A helical surface that mixes nonpolar side chains with glutamates poses two chemical problems at once. A binder must shield the greasy parts from water, yet any carboxylate it covers needs a polar partner to replace the water displaced. The target here, a bacterial lysozyme inhibitor LprI-like N-terminal domain-containing protein, offers such a surface to a 63-residue minibinder. All structures and effects described are computed, and none has been confirmed by experiment.

Target sequence: MKHILLVVSICFFSLTYSQNQAELEKVAYSEYLQSDKELKSLFNSILKGHNENPEFSKRLKQSQELWLGFRNFELESRFPNSEVNRSSNNNYGICESMFLTEFTLDRIKYFNTWFNDTTTEPCN

Starting binder sequence: MDIAELLKALLKEFRRSTNKRVKRKVRKAMKEISNAAAGDDNEKVIEILKKALEIMKEDEEKQ

Modelled complex:
Amino acid sequence: MKHILLVVSICFFSLTYSQNQAELEKVAYSEYLQSDKELKSLFNSILKGHNENPEFSKRLKQSQELWLGFRNFELESRFPNSEVNRSSNNNYGICESMFLTEFTLDRIKYFNTWFNDTTTEPCN
Amino acid sequence: MDIAELLKALLKEFRRSTNKRVKRKVRKAMKEISNAAAGDDNEKVIEILKKALEIMKEDEEKQ
Repeated sequence: MKHILLVVSICFFSLTYSQNQAELEKVAYSEYLQSDKELKSLFNSILKGHNENPEFSKRLKQSQELWLGFRNFELESRFPNSEVNRSSNNNYGICESMFLTEFTLDRIKYFNTWFNDTTTEPCN
Repeated sequence: MDIAELLKALLKEFRRSTNKRVKRKVRKAMKEISNAAAGDDNEKVIEILKKALEIMKEDEEKQ
């Protein structure tokens, strides 16, 4: 009985330790999902602000679709096998999620500079 | 504060910062954190997280 309890305790402790990588991956991936949600919300608000100009909206949608594809290809170039190496919960690795977050925040900044902060754009 | 909370705090400060040199140091630290976590070296993970947070907090105080 004493040896069985010891073995169970050791196994339980080992399982607890292995959760730290998964927990960190979940945290980083959640930050990426939040940044992507923010980008989508900002993009939709820009489209609403230009709803009387359908040609502008069409071209902006096309640009955004190409940019989303570019983000994915850049991820695959920087982190080969990122898609194959996703966790059982579909989380990217910690560094992959951080890359996606930074890339997404740069696009958010690009839109904010273009549409919300004209003081830094001499030709905008 | 557990490692998940430390990482959340670090990512929040990383998002705030505009200092390219500091952000480069933190990116390098995140790679080391990923390697240490894969090797189950939790003491090293915590150590690197705390050091990276100190770097980010010092950057904030200079602004």

At the outset, the binder's first helix lays Ile3, Ala4, Leu7, Lys8 and Leu11 along target Glu23, Leu24, Val27 and Glu31. Binder Phe14 and Met30 cover target Met98, while binder Arg15 and Arg27 form salt bridges with target Glu38 and Glu102, respectively. Each round makes substitutions in the baseline, the best binder so far, and is judged against it.

The first round, Arg27Asn in helix 2, decreases predicted affinity. The arginine pairs with target Glu102, and the short, neutral asparagine cannot supply that charge. The variant has no reliable placement on the target, so the lost salt bridge is only a likely cause.

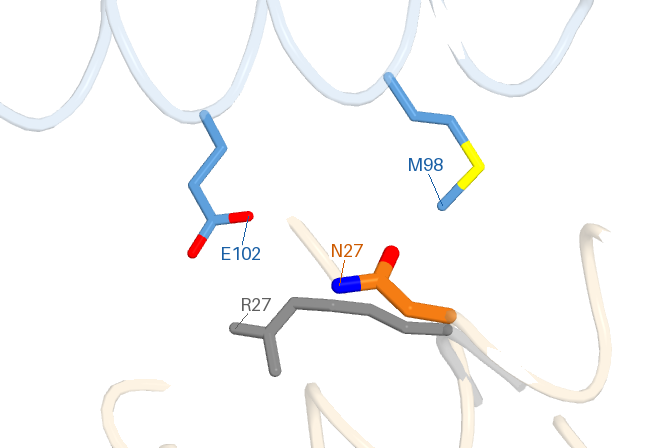
Arg27Asn beside target Met98 and Glu102, with the old side chain in gray, the new one in orange and target residues in blue. Dashes in these pictures mark polar contacts in a single prediction; a bond that most other predictions lack is treated as absent in the text.

With Ala38Gln, farther along helix 2, predicted affinity decreases sharply. The alanine only grazes target Gln21, and the variant's binding mode is uncertain. There may be little room for a longer side chain, though so faint a contact does not explain the loss.

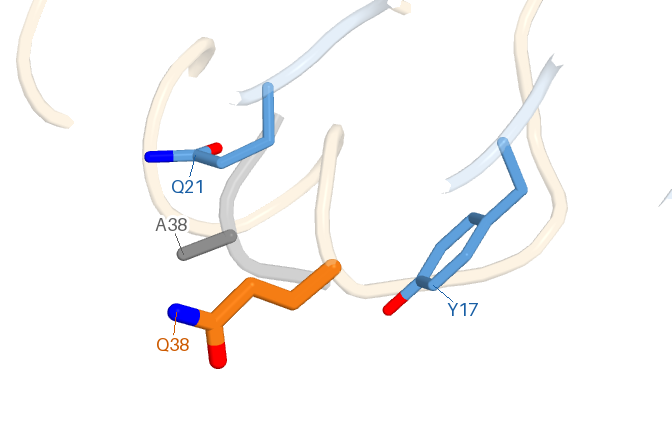
Ala38Gln with target Tyr17 and Gln21.

Lys31Phe brings a large decrease in predicted affinity. This helix 2 lysine lies just within reach of target Cys95. The substitution trades a flexible, charged chain for a rigid ring that may fit poorly, but no dependable complex emerges to show this.

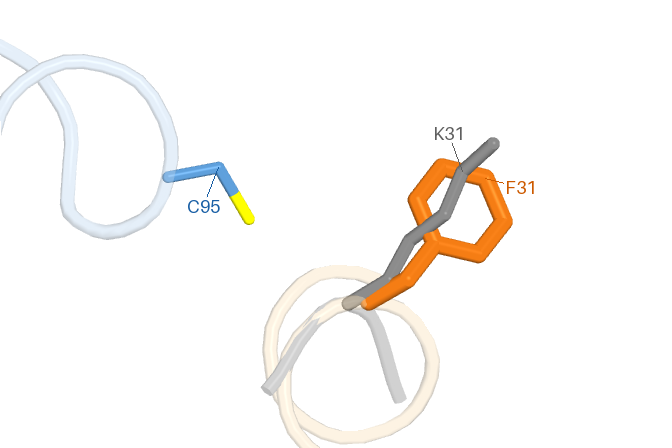
Lys31Phe near target Cys95, with the variant laid onto the earlier design's pose.

Leu11Phe and Arg15Lys, made together in helix 1, decrease predicted affinity steeply. In the baseline, Leu11 rests against target Glu31, and Arg15 both pairs with target Glu38 and leans on target Leu105. The ring adds bulk, while lysine keeps the charge but loses the broad guanidinium group. Either could account for the poorly defined complex.

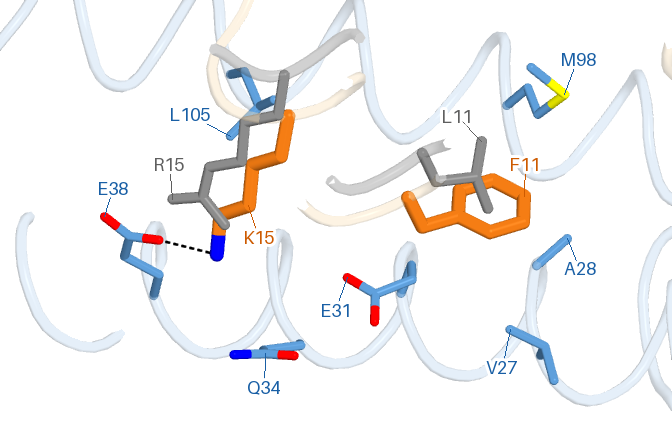
Leu11Phe and Arg15Lys with target residues including Glu31, Glu38 and Leu105.

Predicted affinity decreases with Ala37Glu. The helix 2 alanine sits against target Gln21, where a larger, charged group may be hard to fit and keep hydrated. The variant's position on the target is unresolved.

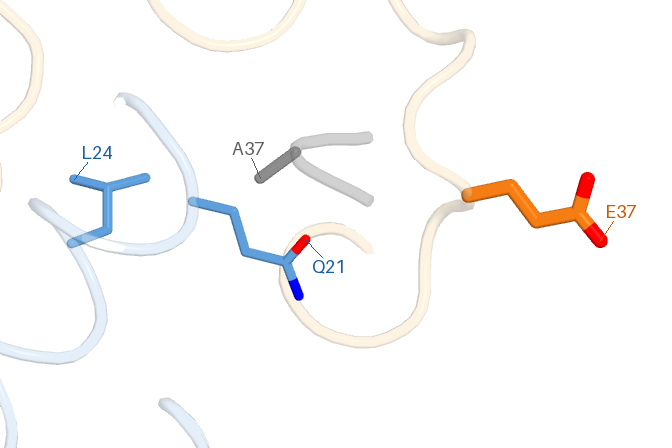
Ala37Glu near target Gln21 and Leu24, with the variant laid onto the earlier design's pose.

Leu7Ser decreases predicted affinity by a wide margin. The leucine covers target Leu24 and Val27, a hydrophobic patch that a small hydroxyl-bearing residue is ill suited to bury. That probably explains why the variant finds no convincing binding mode.

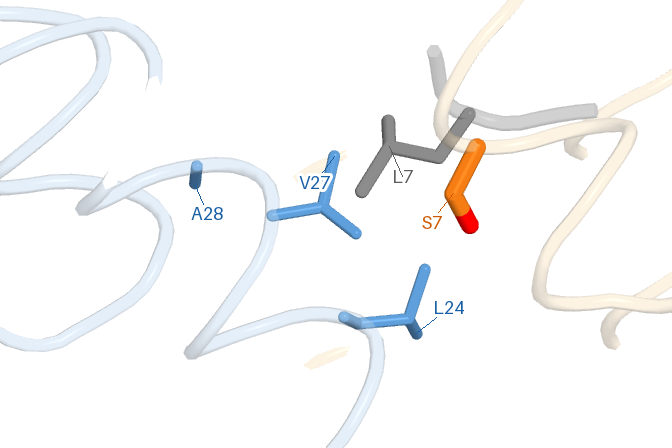
Leu7Ser with target Leu24, Val27 and Ala28.

The next round pairs Phe14Leu with Lys23Leu, and predicted affinity decreases greatly. Phe14 lies over target Met98 and Glu102, and Lys23, in helix 2, just reaches the same glutamate. Two leucines offer that acid no polar partner, but the complex is uncertain and their effects cannot be separated.

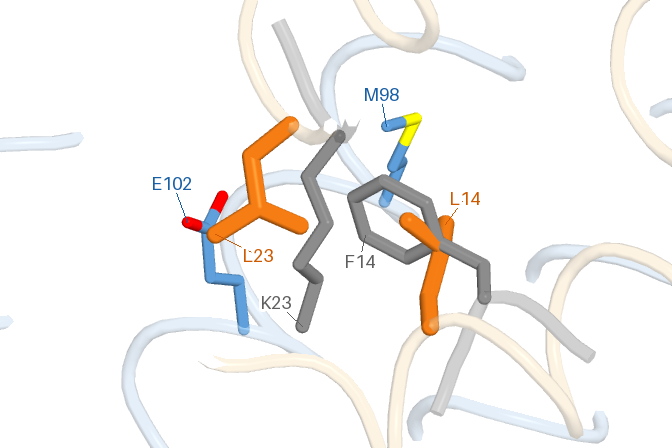
Phe14Leu and Lys23Leu with target Met98 and Glu102.

For Met30Val, predicted affinity increases. Valine keeps the methionine's contact with target Met98, although binder Lys8 no longer rests on target Val27. A compact side chain may cover the methionine with less flexibility to lose on binding; the contacts alone do not explain the gain. Val30 enters the baseline.

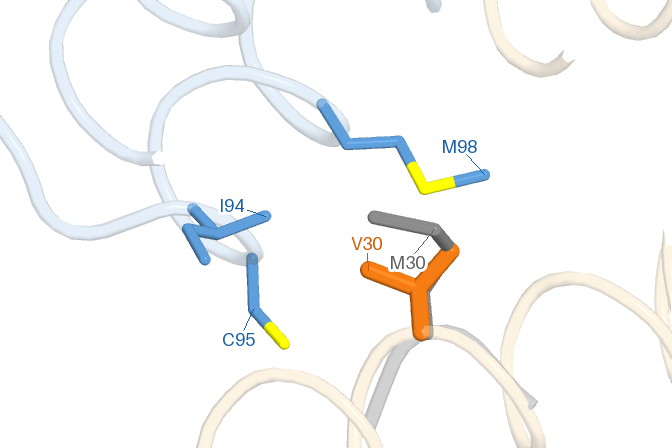
Met30Val with target Ile94, Cys95 and Met98.

Lys23Arg decreases predicted affinity. In the new baseline the lysine forms a salt bridge with target Glu102, whereas the arginine variant cannot be placed with confidence. Since both residues are positive, size or shape seems to matter here as well as charge.

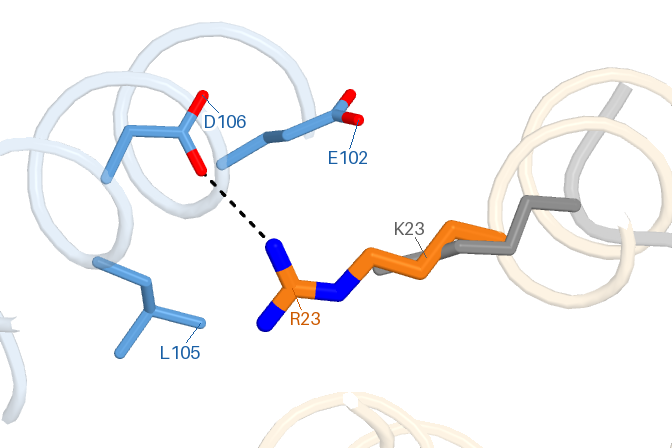
Lys23Arg with target Glu102, Leu105 and Asp106.

Combining Ile3Val with Leu11Phe also decreases predicted affinity. Valine stays on target Leu24, and phenylalanine adds target Met98 to the leucine's contacts with target Ala28 and Glu31. Binder Val30 gains target Ile94 and Cys95, but binder Lys23 loses its salt bridge. Broader packing is evidently no guarantee of improvement. Phe11 has now appeared in two unfavorable pairs, though never alone.

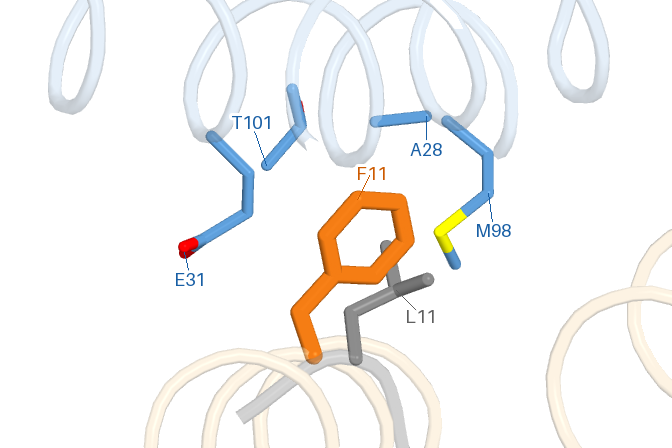
Leu11Phe with target Ala28, Glu31, Met98 and Thr101.

Phe14Asn produces a large increase in predicted affinity. The ring's packing against target Met98 and Glu102 gives way to a hydrogen bond from the asparagine to Glu102. Nearby, binder Lys12 now lies against target Glu31, forms a salt bridge with it and hydrogen-bonds to target Gln34, while binder Lys23 loses its bridge to Glu102. The carboxylate plausibly prefers an amide donor to a nonpolar cover, and the new Lys12 contacts may add to the benefit. Asn14 is carried forward.

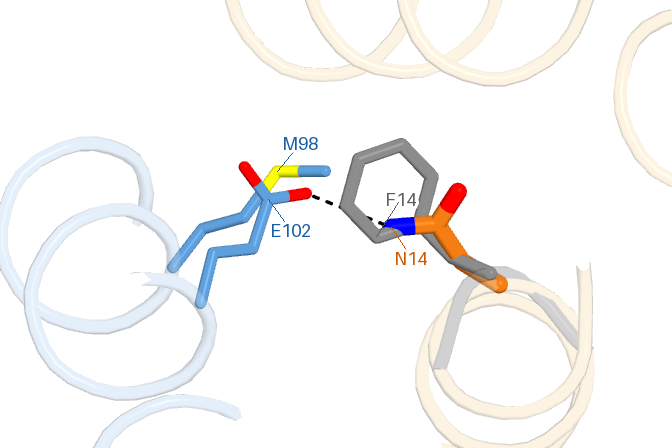
Phe14Asn with target Met98 and Glu102.

When Leu7Tyr is joined with Arg27Glu, predicted affinity decreases markedly. The binder adopts a different pose, with tyrosine on target Ala28, Glu31 and Met98 in place of the leucine's partners, Leu24 and Val27. Position 27 gives up its packing on target Met98 and its bridge to Glu102, pairing instead with target Lys109. Added bulk, reversed charge or both could drive the shift.

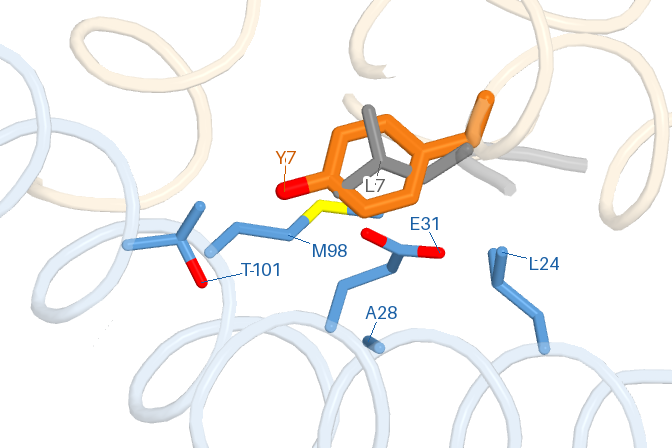
Leu7Tyr with target Leu24, Ala28, Glu31 and Met98, with the old binder laid onto the new pose.

Lys8Arg leaves predicted affinity essentially unchanged. The lysine merely skims target Val27 and Glu31, whereas arginine settles onto Val27. Meanwhile, the salt bridge to target Glu102 passes from binder Arg27 to Lys23. This helix 1 position appears to accept either base, and the baseline keeps lysine.

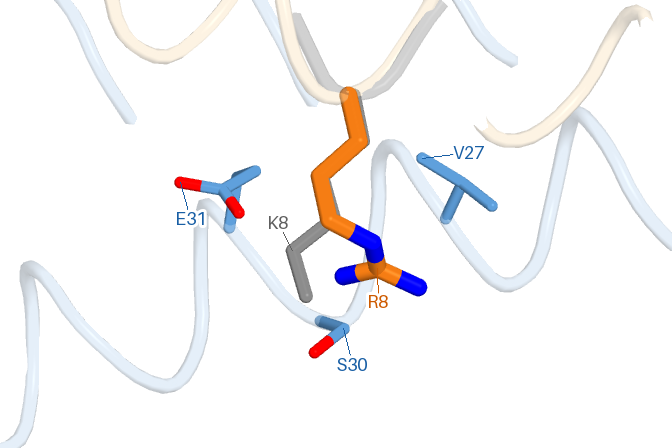
Lys8Arg with target Val27, Ser30 and Glu31.

A steep decrease in predicted affinity follows Leu7Glu with Ala38Gln, and no clear binding mode remains. Glutamate replaces the leucine covering target Leu24 and Val27, where burying a charge should be costly. However, Ala38Gln, beside target Gln21, was already very unfavorable alone, so the glutamate's share is unknown.

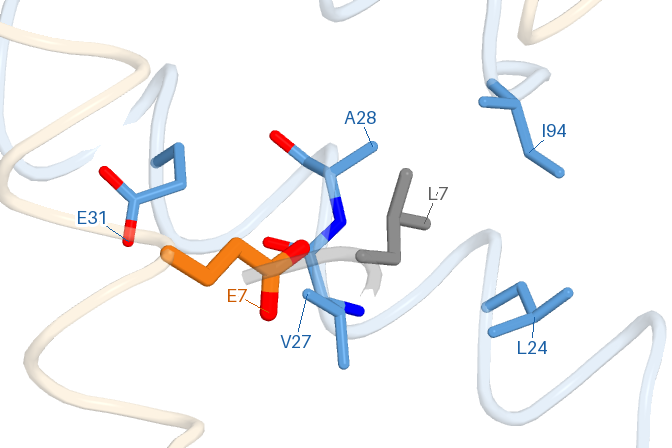
Leu7Glu near target Leu24, Val27 and Glu31, with the variant laid onto the earlier design's pose.

Lys23Glu decreases predicted affinity severely. Although the lysine makes only marginal contact with target Glu102 in this baseline, replacing it with an acid would bring two negative charges together. Repulsion is a reasonable inference, with no trustworthy complex to confirm it.

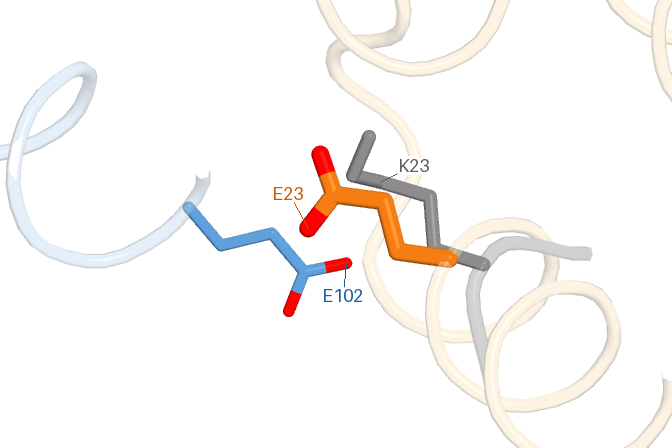
Lys23Glu with target Glu102.

With Val45Ile and Ile48Leu in helix 3, predicted affinity increases. Position 45 only brushes target Leu24 before and after, and position 48 has no consistent target contact in either form. Binder Lys23, however, regains its salt bridge to target Glu102. The pair may act indirectly by adjusting how the binder's helices pack, and neither can be credited alone. Both join the baseline.

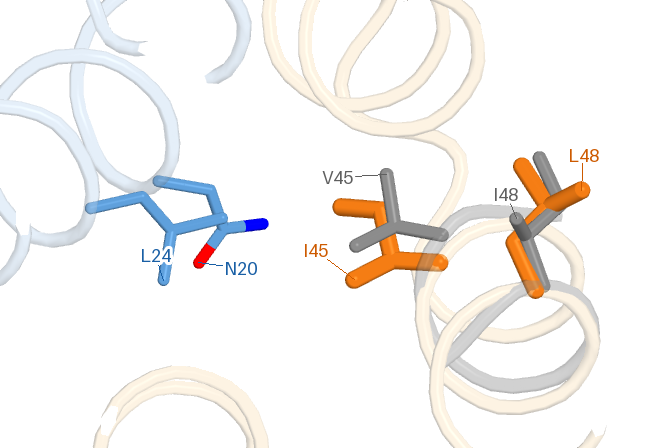
Val45Ile and Ile48Leu with target Asn20 and Leu24.

Asn42Ser makes no appreciable difference to predicted affinity. Both side chains hydrogen-bond from helix 3 to target Asn20, suggesting that either small polar group serves. Asn42 stays.

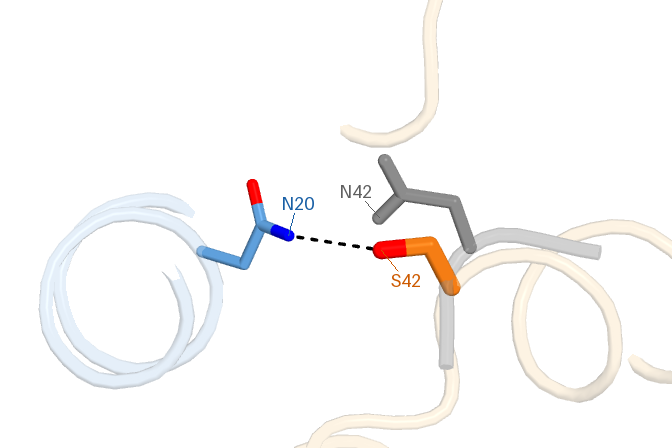
Asn42Ser with target Asn20.

Predicted affinity decreases substantially for Lys31Leu together with Asp40Glu. Leucine preserves the lysine's contact with target Cys95. In the binder's loop, the aspartate rests on target Thr16 and hydrogen-bonds to target Asn20, but the longer glutamate loses both and lies against target Tyr17. The missing bond may matter, although the earlier Lys31Phe result suggests that a hydrophobic residue at 31 could also be costly.

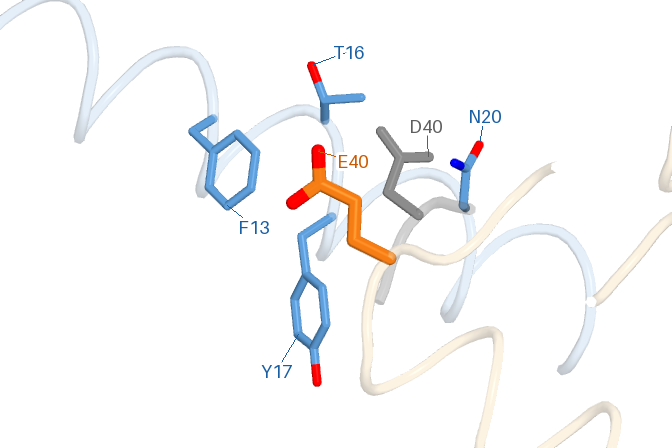
Asp40Glu with target Phe13, Thr16, Tyr17 and Asn20.

Arg15Met combined with Lys23His causes a large decrease in predicted affinity. Methionine keeps the contact with target Leu105 and adds target Thr101, but cannot form the arginine's salt bridge to target Glu38. Histidine, shorter than lysine and mostly neutral, loses the bridge to target Glu102 and finds no lasting partner. Binder Val26 gains a contact with target Met98, yet the added nonpolar packing apparently cannot repay the loss of two ion pairs.

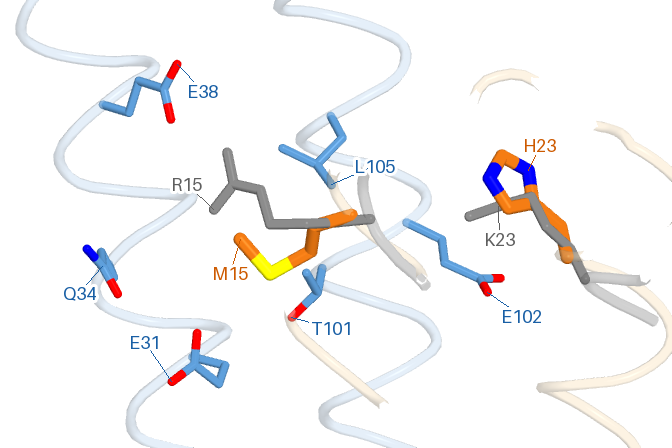
Arg15Met and Lys23His with target residues including Glu38, Thr101, Glu102 and Leu105.

The best design overall carries Met30Val, Phe14Asn, Val45Ile and Ile48Leu. Its interface is modelled with confidence, and its predicted affinity is far higher than that of the starting binder.

Final binder sequence: MDIAELLKALLKENRRSTNKRVKRKVRKAVKEISNAAAGDDNEKIIELLKKALEIMKEDEEKQ

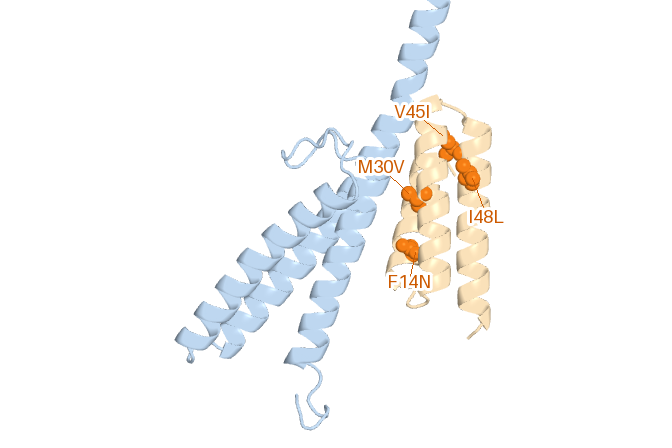
The whole final complex, with the target in pale blue, the binder in pale orange and side chains that differ from the start as orange spheres.

The predictions favor a binder that covers this target's nonpolar patches with aliphatic side chains of moderate size. Binder Ile3 lies on target Leu24, Leu7 on Leu24 and Val27, Leu11 on Ala28 and Met98, and Val30 on Met98. Away from the main contact face, the pairing of binder Ile45 and Leu48 is preferred.

For the target's acids, the predictions favor polar partners. Target Glu102 takes a hydrogen bond from binder Asn14 and a salt bridge from Lys23, with binder Arg27 close by on target Met98. Binder Lys12 pairs with target Glu31, and binder Arg15 with target Glu38. Binder Asp40 and a small polar residue at 42 hydrogen-bond to target Asn20. The evidence for Arg15, Leu11, Ile3 and Asp40 comes from contacts and paired substitutions, so it is less direct.

The same predictions argue against a small polar residue at binder position 7, an aromatic ring at 14 or 31, a long polar side chain in place of the alanines at 37 and 38, and a short neutral one at 27. At position 23, facing target Glu102, they strongly disfavor an acid and prefer lysine even to arginine.